The target is a MerR family DNA-binding transcriptional regulator from Pseudonocardiaceae.

Target sequence: MTSTELMTVGELSRRTGVPIKTLRQYTDWGMVYTVGRSATNYRLFDTDALWCVHLIGQLRGLGLTVAEIRELAGAGAPVAPRLAELLRVSRARLDQRIAELRRTLRRIDEFEAAHHAELTGRDDACWAGDPRCAANG

Starting minibinder sequence: MKKLKDLTEEEKEKAVKRTIEFLLLMAIVFPPFFKEQGGESPEEIRERAKRIFFKFYKQYKEENQ

Structure prediction before any mutation:
Amino acid sequence: MTSTELMTVGELSRRTGVPIKTLRQYTDWGMVYTVGRSATNYRLFDTDALWCVHLIGQLRGLGLTVAEIRELAGAGAPVAPRLAELLRVSRARLDQRIAELRRTLRRIDEFEAAHHAELTGRDDACWAGDPRCAANG
Amino acid sequence: MKKLKDLTEEEKEKAVKRTIEFLLLMAIVFPPFFKEQGGESPEEIRERAKRIFFKFYKQYKEENQ
């Protein structure tokens, strides 16, 4: 049996890991509801609102942007086909990022190969451009 | 997207219906994740989605006074 706990946006942020600015945007866009205000006039959220934030987080975890999620929640088109389309777009973005990361890995390999001696700490070996090693006369 | 107070009654009803369909679909496609959040069964997740719908609908009704 769950207890209903009320929380401020700060507490909601701490529990979800979502920045406060982002949570306020969710509320302003009608993606998350509030259940009232505290005696000091702070907006209050319940555990079901926390569930909504987690749902948004699930979609973000599949690579959807906040703008895409807002569009999905508010669009007049059927939800499932639109979600499928957004997932295809997210996949394309991820494929591009993977290619970029693979290029970076190759650059690390090339750097290590070019500087093997310097990275292993050999005596009297000087790095190209190391001023402490360049001063021999 | 228009503010709720600027919509006709028909537009408001369509928006509410859309929100329900969205939340119910999400509860169906993500039940394993929500089970980890509280050990909820699929039926409990659907009941949570219905509670959430009511809270959005209540807020919507209050904003349109």

All structures and effects on binding are computed estimates, untested by experiment.

Is any binding benefit expected from the binder replacements Phe30→Val, Phe33→Leu, Arg48→Lys and Arg51→His?

Prediction: None; together they are a liability. Originally, Phe30 rests against target Leu55, Gln58, Leu59 and Leu62, Phe33 meets target Gln58, and both arginines form salt bridges with target Asp48. The variant cannot be placed reliably, but smaller side chains and reduced positive charge may be responsible.

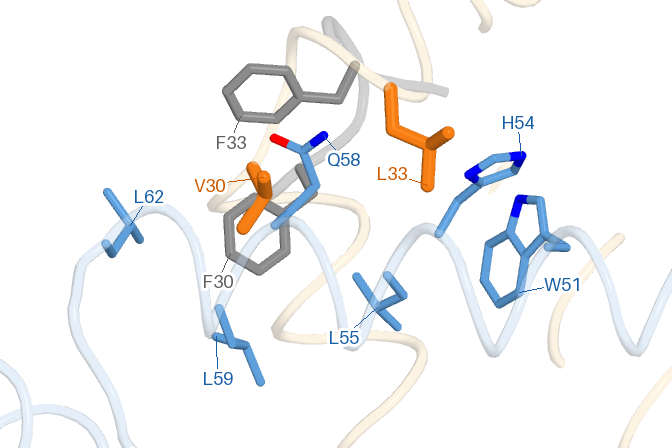
Phe30→Val and Phe33→Leu near target Leu55 and Gln58, with old side chains gray, new ones orange and target residues blue. Throughout, dashed lines are the polar contacts of just the one model drawn; a bond that most other predictions lack is treated as absent in the text.

Do Phe22→Ile, Phe30→Leu and Ile52→Asp impair modeled binding?

Prediction: Yes, severely, and no dependable arrangement emerges. Both phenylalanines cover target leucines that smaller residues may struggle to reach. Ile52 lies against target Asp48 and Cys52, where aspartate would probably meet repulsion.

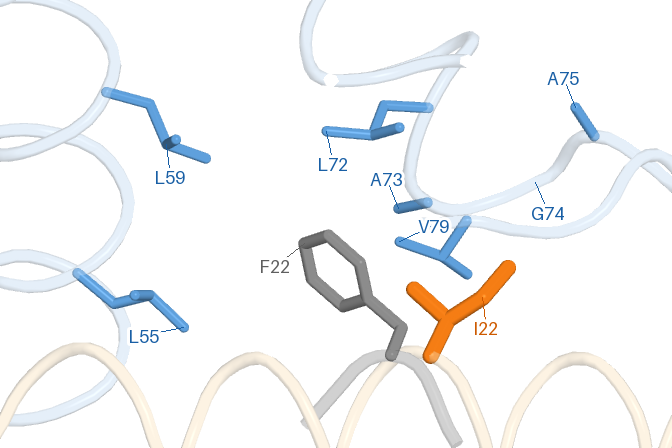
Phe22→Ile, overlaid on the earlier pose, near target Leu55, Leu59, Leu72 and Val79.

Do Phe33→Trp and Ile52→His give better predicted affinity than the starting design has?

Prediction: No, poorer affinity. The new contacts are uncertain. Tryptophan adds bulk beside target Gln58, while polar histidine may fit less well than isoleucine against target Cys52.

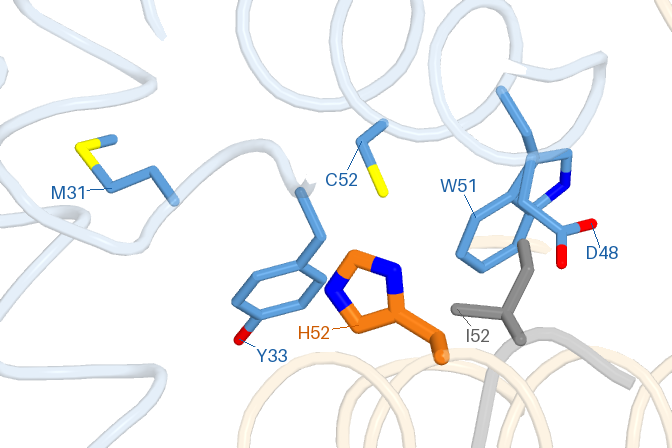
Ile52→His near target Asp48, Trp51 and Cys52.

What do Leu25→Val, Gln37→Phe and Arg51→Lys do to the modeled interaction?

Prediction: They loosen it. Beforehand, Leu25 touches target Val79 and Ala80, Gln37 grazes target His54, and Arg51 pairs with target Asp48. Without a trustworthy structure for the variant, the cause stays open.

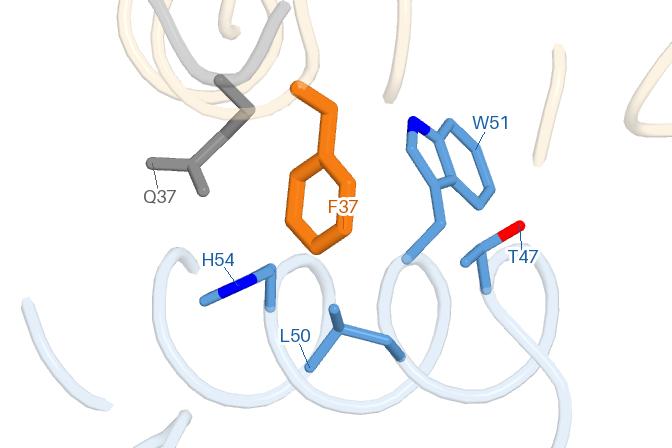
Gln37→Phe, overlaid on the earlier pose, near target Trp51 and His54.

Is there any computed benefit from Phe30→Met, Gln37→Ile, Arg51→Glu and Ile52→Leu?

Prediction: None; they are a major liability, and the starting design remains the current lead. The binder's placement is unresolved. Plausibly, glutamate turns attraction to target Asp48 into repulsion, while the target's leucines lose an aromatic partner.

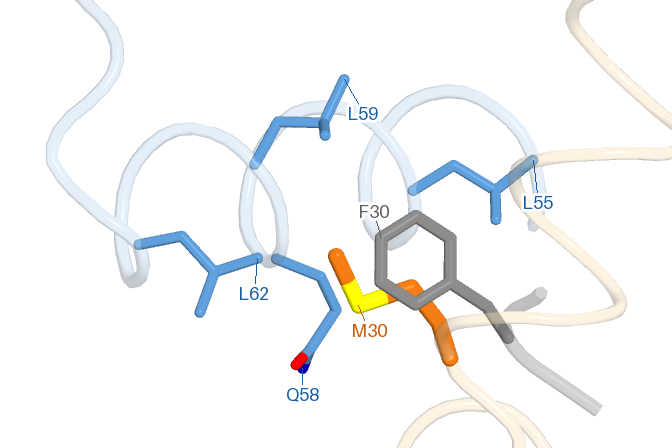
Phe30→Met near target Leu55, Gln58, Leu59 and Leu62.

Do Arg18→Lys, Leu25→Val and Lys61→Glu impair predicted binding?

Prediction: No, they improve it, and this variant becomes the current lead. Lys18 keeps arginine's hydrogen bond to the target backbone at Ala77, losing those at Leu72 and Ala75. Val25 still meets target Val79 and Ala80, and position 61 has no lasting contact either way. These contacts do not explain the gain.

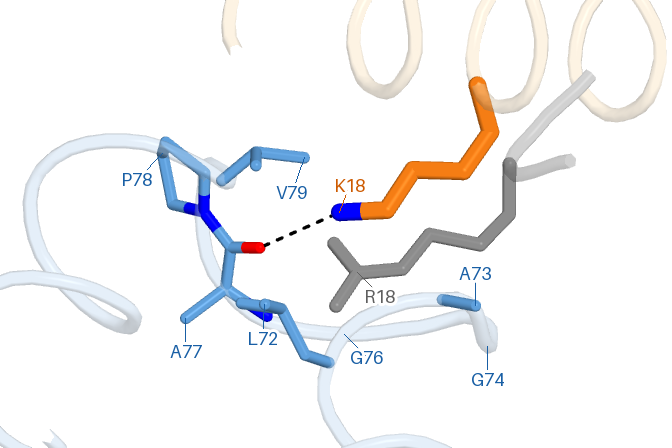
Arg18→Lys near target Leu72, Ala77 and Val79.

Do Gly39→Met, Phe56→Leu, Gln59→Asp and Glu63→Arg give better modeled affinity than the current lead has?

Prediction: Yes, far better, and all are carried forward. Met39 reaches from a loop to target Trp51, plausibly burying surface that glycine cannot. Leu56 retains target Met31, Val32 and Tyr33 but releases Gly30, and Asp59 preserves hydrogen bonding to target Thr34. Arg63 gains a hydrogen bond to the backbone of target Thr27, although it approaches the like-charged target Arg43. No single replacement can be credited.

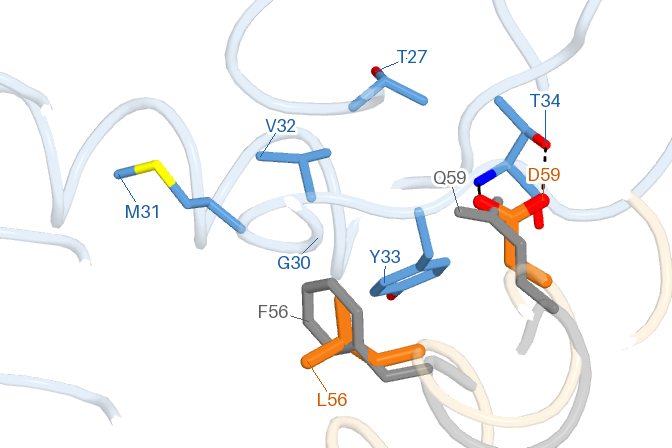
Gln59→Asp and Phe56→Leu near target Met31, Val32, Tyr33 and Thr34.

What do Lys2→Glu, Phe33→Leu and Pro42→Asp do to the computed interaction?

Prediction: They tighten it and join the current lead. Leu33 gives up target Gln58 but stays against Trp51, His54 and Leu55, adding a backbone hydrogen bond to that tryptophan. The smaller residue may seat the binder's second helix better, though positions 2 and 42 could act without touching the target.

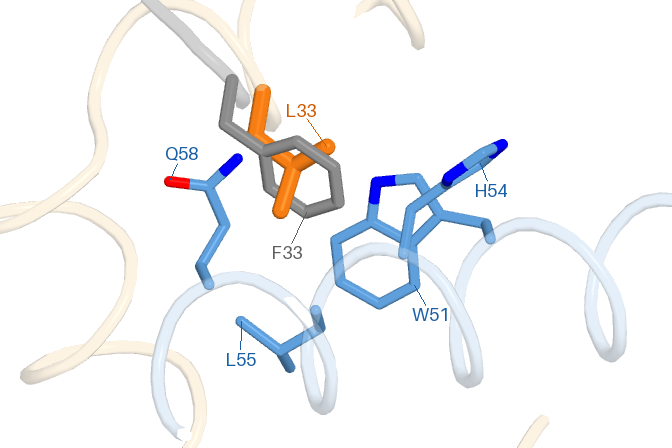
Phe33→Leu near target Trp51, His54, Leu55 and Gln58.

Is any binding benefit expected from Met1→Glu and Phe30→Leu?

Prediction: None; the pair is a serious liability. Position 1 remains free of stable contacts, while Leu30 keeps only target Gln58, losing Leu55, Leu59 and Leu62. Leucine apparently lacks the reach to cover this hydrophobic patch.

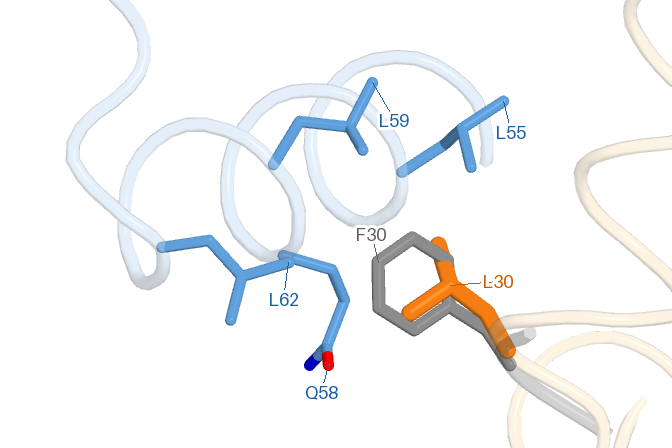
Phe30→Leu near target Leu55, Gln58, Leu59 and Leu62.

Do Lys18→Asn, Leu33→Phe and Gln37→Gly impair modeled binding?

Prediction: Yes, greatly. The shorter Asn18 only brushes the target loop and loses the hydrogen bond to its Ala77 backbone. Binder positions 33, 37 and 39 all let go of target Trp51, so losses at either site may contribute.

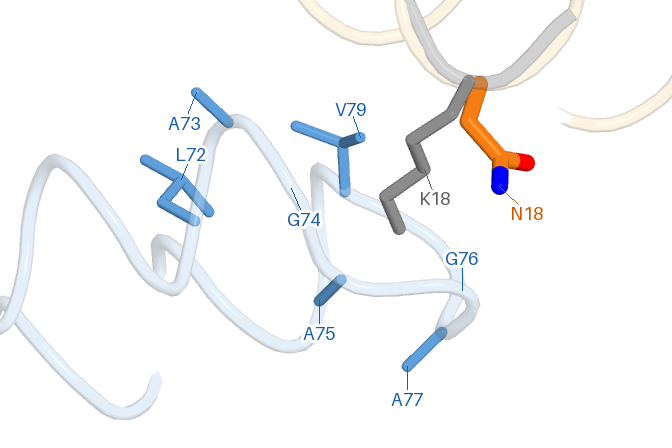
Lys18→Asn near target Gly74, Ala75, Gly76 and Ala77.

Do Met1→Ile, Phe30→Ser and Leu33→His give better predicted affinity than the current lead has?

Prediction: No, much poorer affinity. Position 1 stays uninvolved, and neither Ser30 nor His33 maintains contact. These polar residues probably leave the target's leucine patch and Trp51 poorly covered.

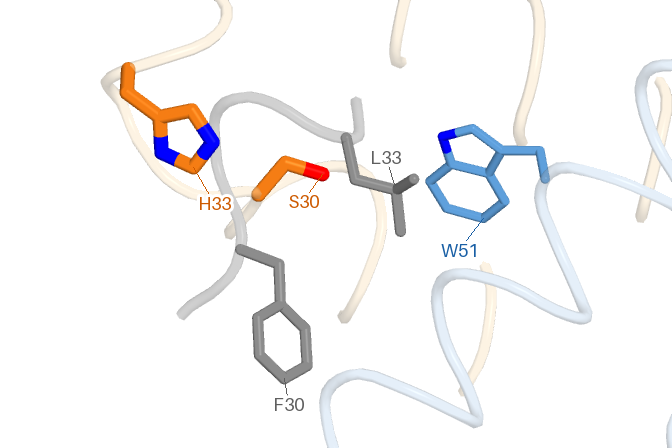
Leu33→His and Phe30→Ser with target Trp51, the old binder overlaid on the new pose.

What do Met1→Gln, Glu21→Gln and Leu33→Phe do to the modeled interaction?

Prediction: They loosen it. Gln21 still touches target Val79 but lacks glutamate's hydrogen bond to its backbone. Phe33 regains target Gln58 while losing the backbone bond to target Trp51. The missing hydrogen bonds may outweigh that added contact.

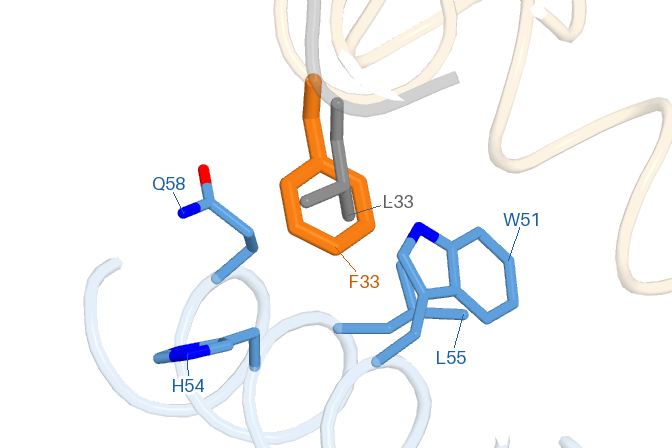
Leu33→Phe near target Trp51, His54, Leu55 and Gln58.

Is there any computed benefit from Met1→Ser, Val25→Met and Met26→Phe?

Prediction: None; they carry a heavy cost. Both larger residues newly reach target Leu83, and Phe26 adds target Leu72. However, binder Leu33 loses target Leu55 and its bond to Trp51, suggesting that extra bulk on the first helix unsettles neighboring packing.

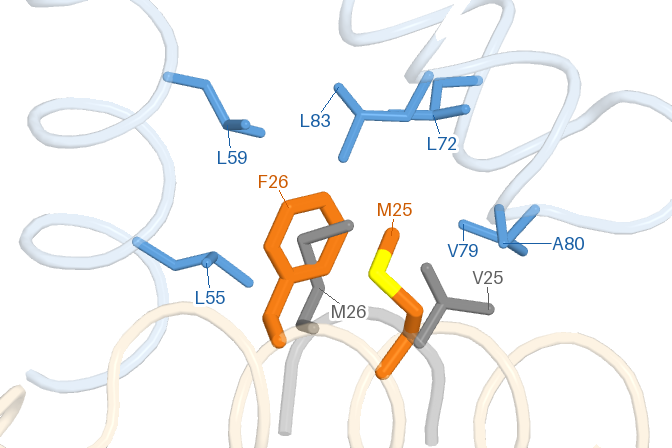
Met26→Phe and Val25→Met near target Leu72, Val79 and Leu83.

Do Lys3→Gln and Leu23→Phe impair predicted binding?

Prediction: No, they improve it, and both enter the current lead. Phe23 meets target Trp51 as leucine does, perhaps matching it better with an aromatic ring, while Gln3 now skims target Arg70. Target Asp48 also gains a hydrogen bond from binder Gln37 and contact with binder Ile52.

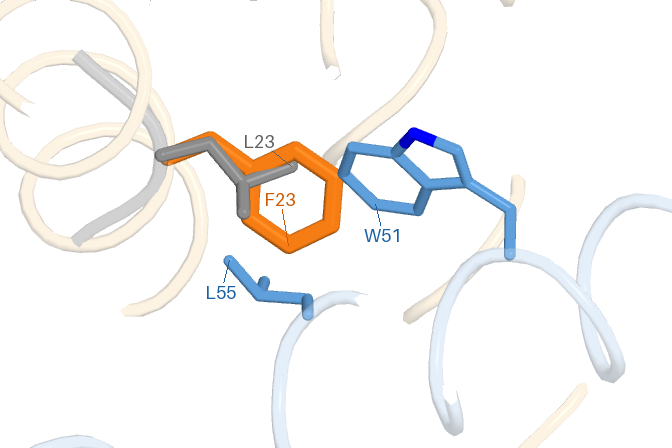
Leu23→Phe near target Trp51 and Leu55.

Do Glu2→Asp, Phe23→Asn and Gln37→Glu give better modeled affinity than the current lead has?

Prediction: No, far poorer affinity. Position 2 remains marginal. Asn23 still touches target Trp51 but offers little nonpolar surface, and Glu37 loses the hydrogen bond to target Asp48, probably because an acid replaces a donor.

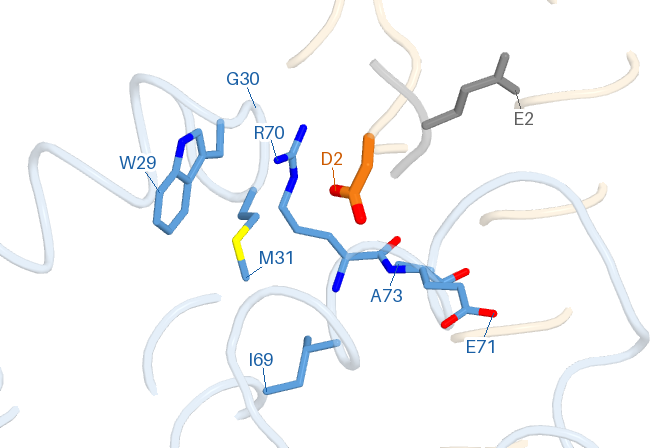
Glu2→Asp near target Arg70 and Ala73.

What do Phe22→Leu, Phe23→Arg, Lys55→Ile and Asp59→Ser do to the computed interaction?

Prediction: They loosen it sharply, leaving the bound arrangement in doubt. Likely costs include removing aromatic rings from the target's leucines and Trp51, and forfeiting Lys55's salt bridges to target Asp46 and Asp48. Whether serine preserves bonding to target Thr34 is unknown.

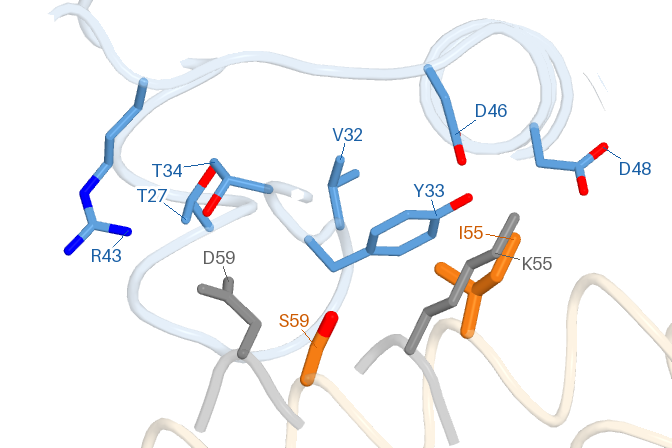
Asp59→Ser and Lys55→Ile, overlaid on the earlier pose, near target Thr34, Asp46 and Asp48.

Is any binding benefit expected from Phe30→Met and Phe34→Val?

Prediction: None; they are a large liability. Met30 holds target Gln58 and Leu59 but loses Leu55 and Leu62, and Val34 falls away from target Trp51. Reduced hydrophobic coverage is the likely cause.

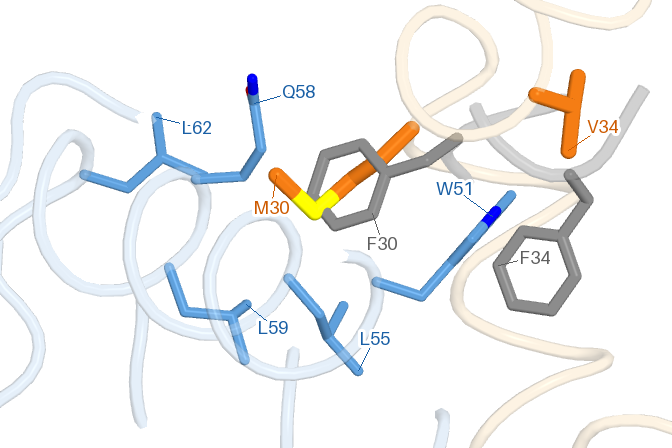
Phe30→Met and Phe34→Val near target Trp51, Leu55 and Leu62.

The best design overall is the variant that adds Lys3→Gln and Leu23→Phe. It also carries Lys2→Glu, Arg18→Lys, Leu25→Val, Phe33→Leu, Gly39→Met, Pro42→Asp, Phe56→Leu, Gln59→Asp, Lys61→Glu and Glu63→Arg. Its interface is confidently modeled, and its predicted binding is far better than the starting design's.

Final sequence: MEQLKDLTEEEKEKAVKKTIEFFLVMAIVFPPLFKEQGMESDEEIRERAKRIFFKLYKDYEERNQ

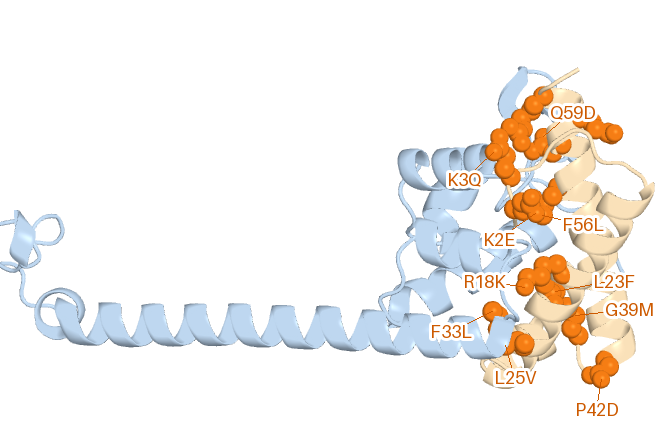
The final complex, with the target pale blue, the binder pale orange and side chains that differ from the start as orange spheres.

The predictions favor a binder that covers the target's leucine patch with Phe22, Met26 and Phe30, and surrounds target Trp51 with Phe23, Leu33, Phe34 and Met39. Medium-sized hydrophobic residues suit binder positions 25, 52 and 56. Around this core, they favor positive Arg48, Arg51 and Lys55 and neutral Gln37 facing target Asp48, with binder Lys18, Glu21 and Asp59 hydrogen bonding to the target backbone.

Because replacements come in groups, individual preferences remain inferences, although every variant lacking Phe30 fares worse. The predictions favor keeping that ring and avoiding polar substitutes in the hydrophobic core, acids near target Asp48, and added bulk at binder positions 25 and 26 together.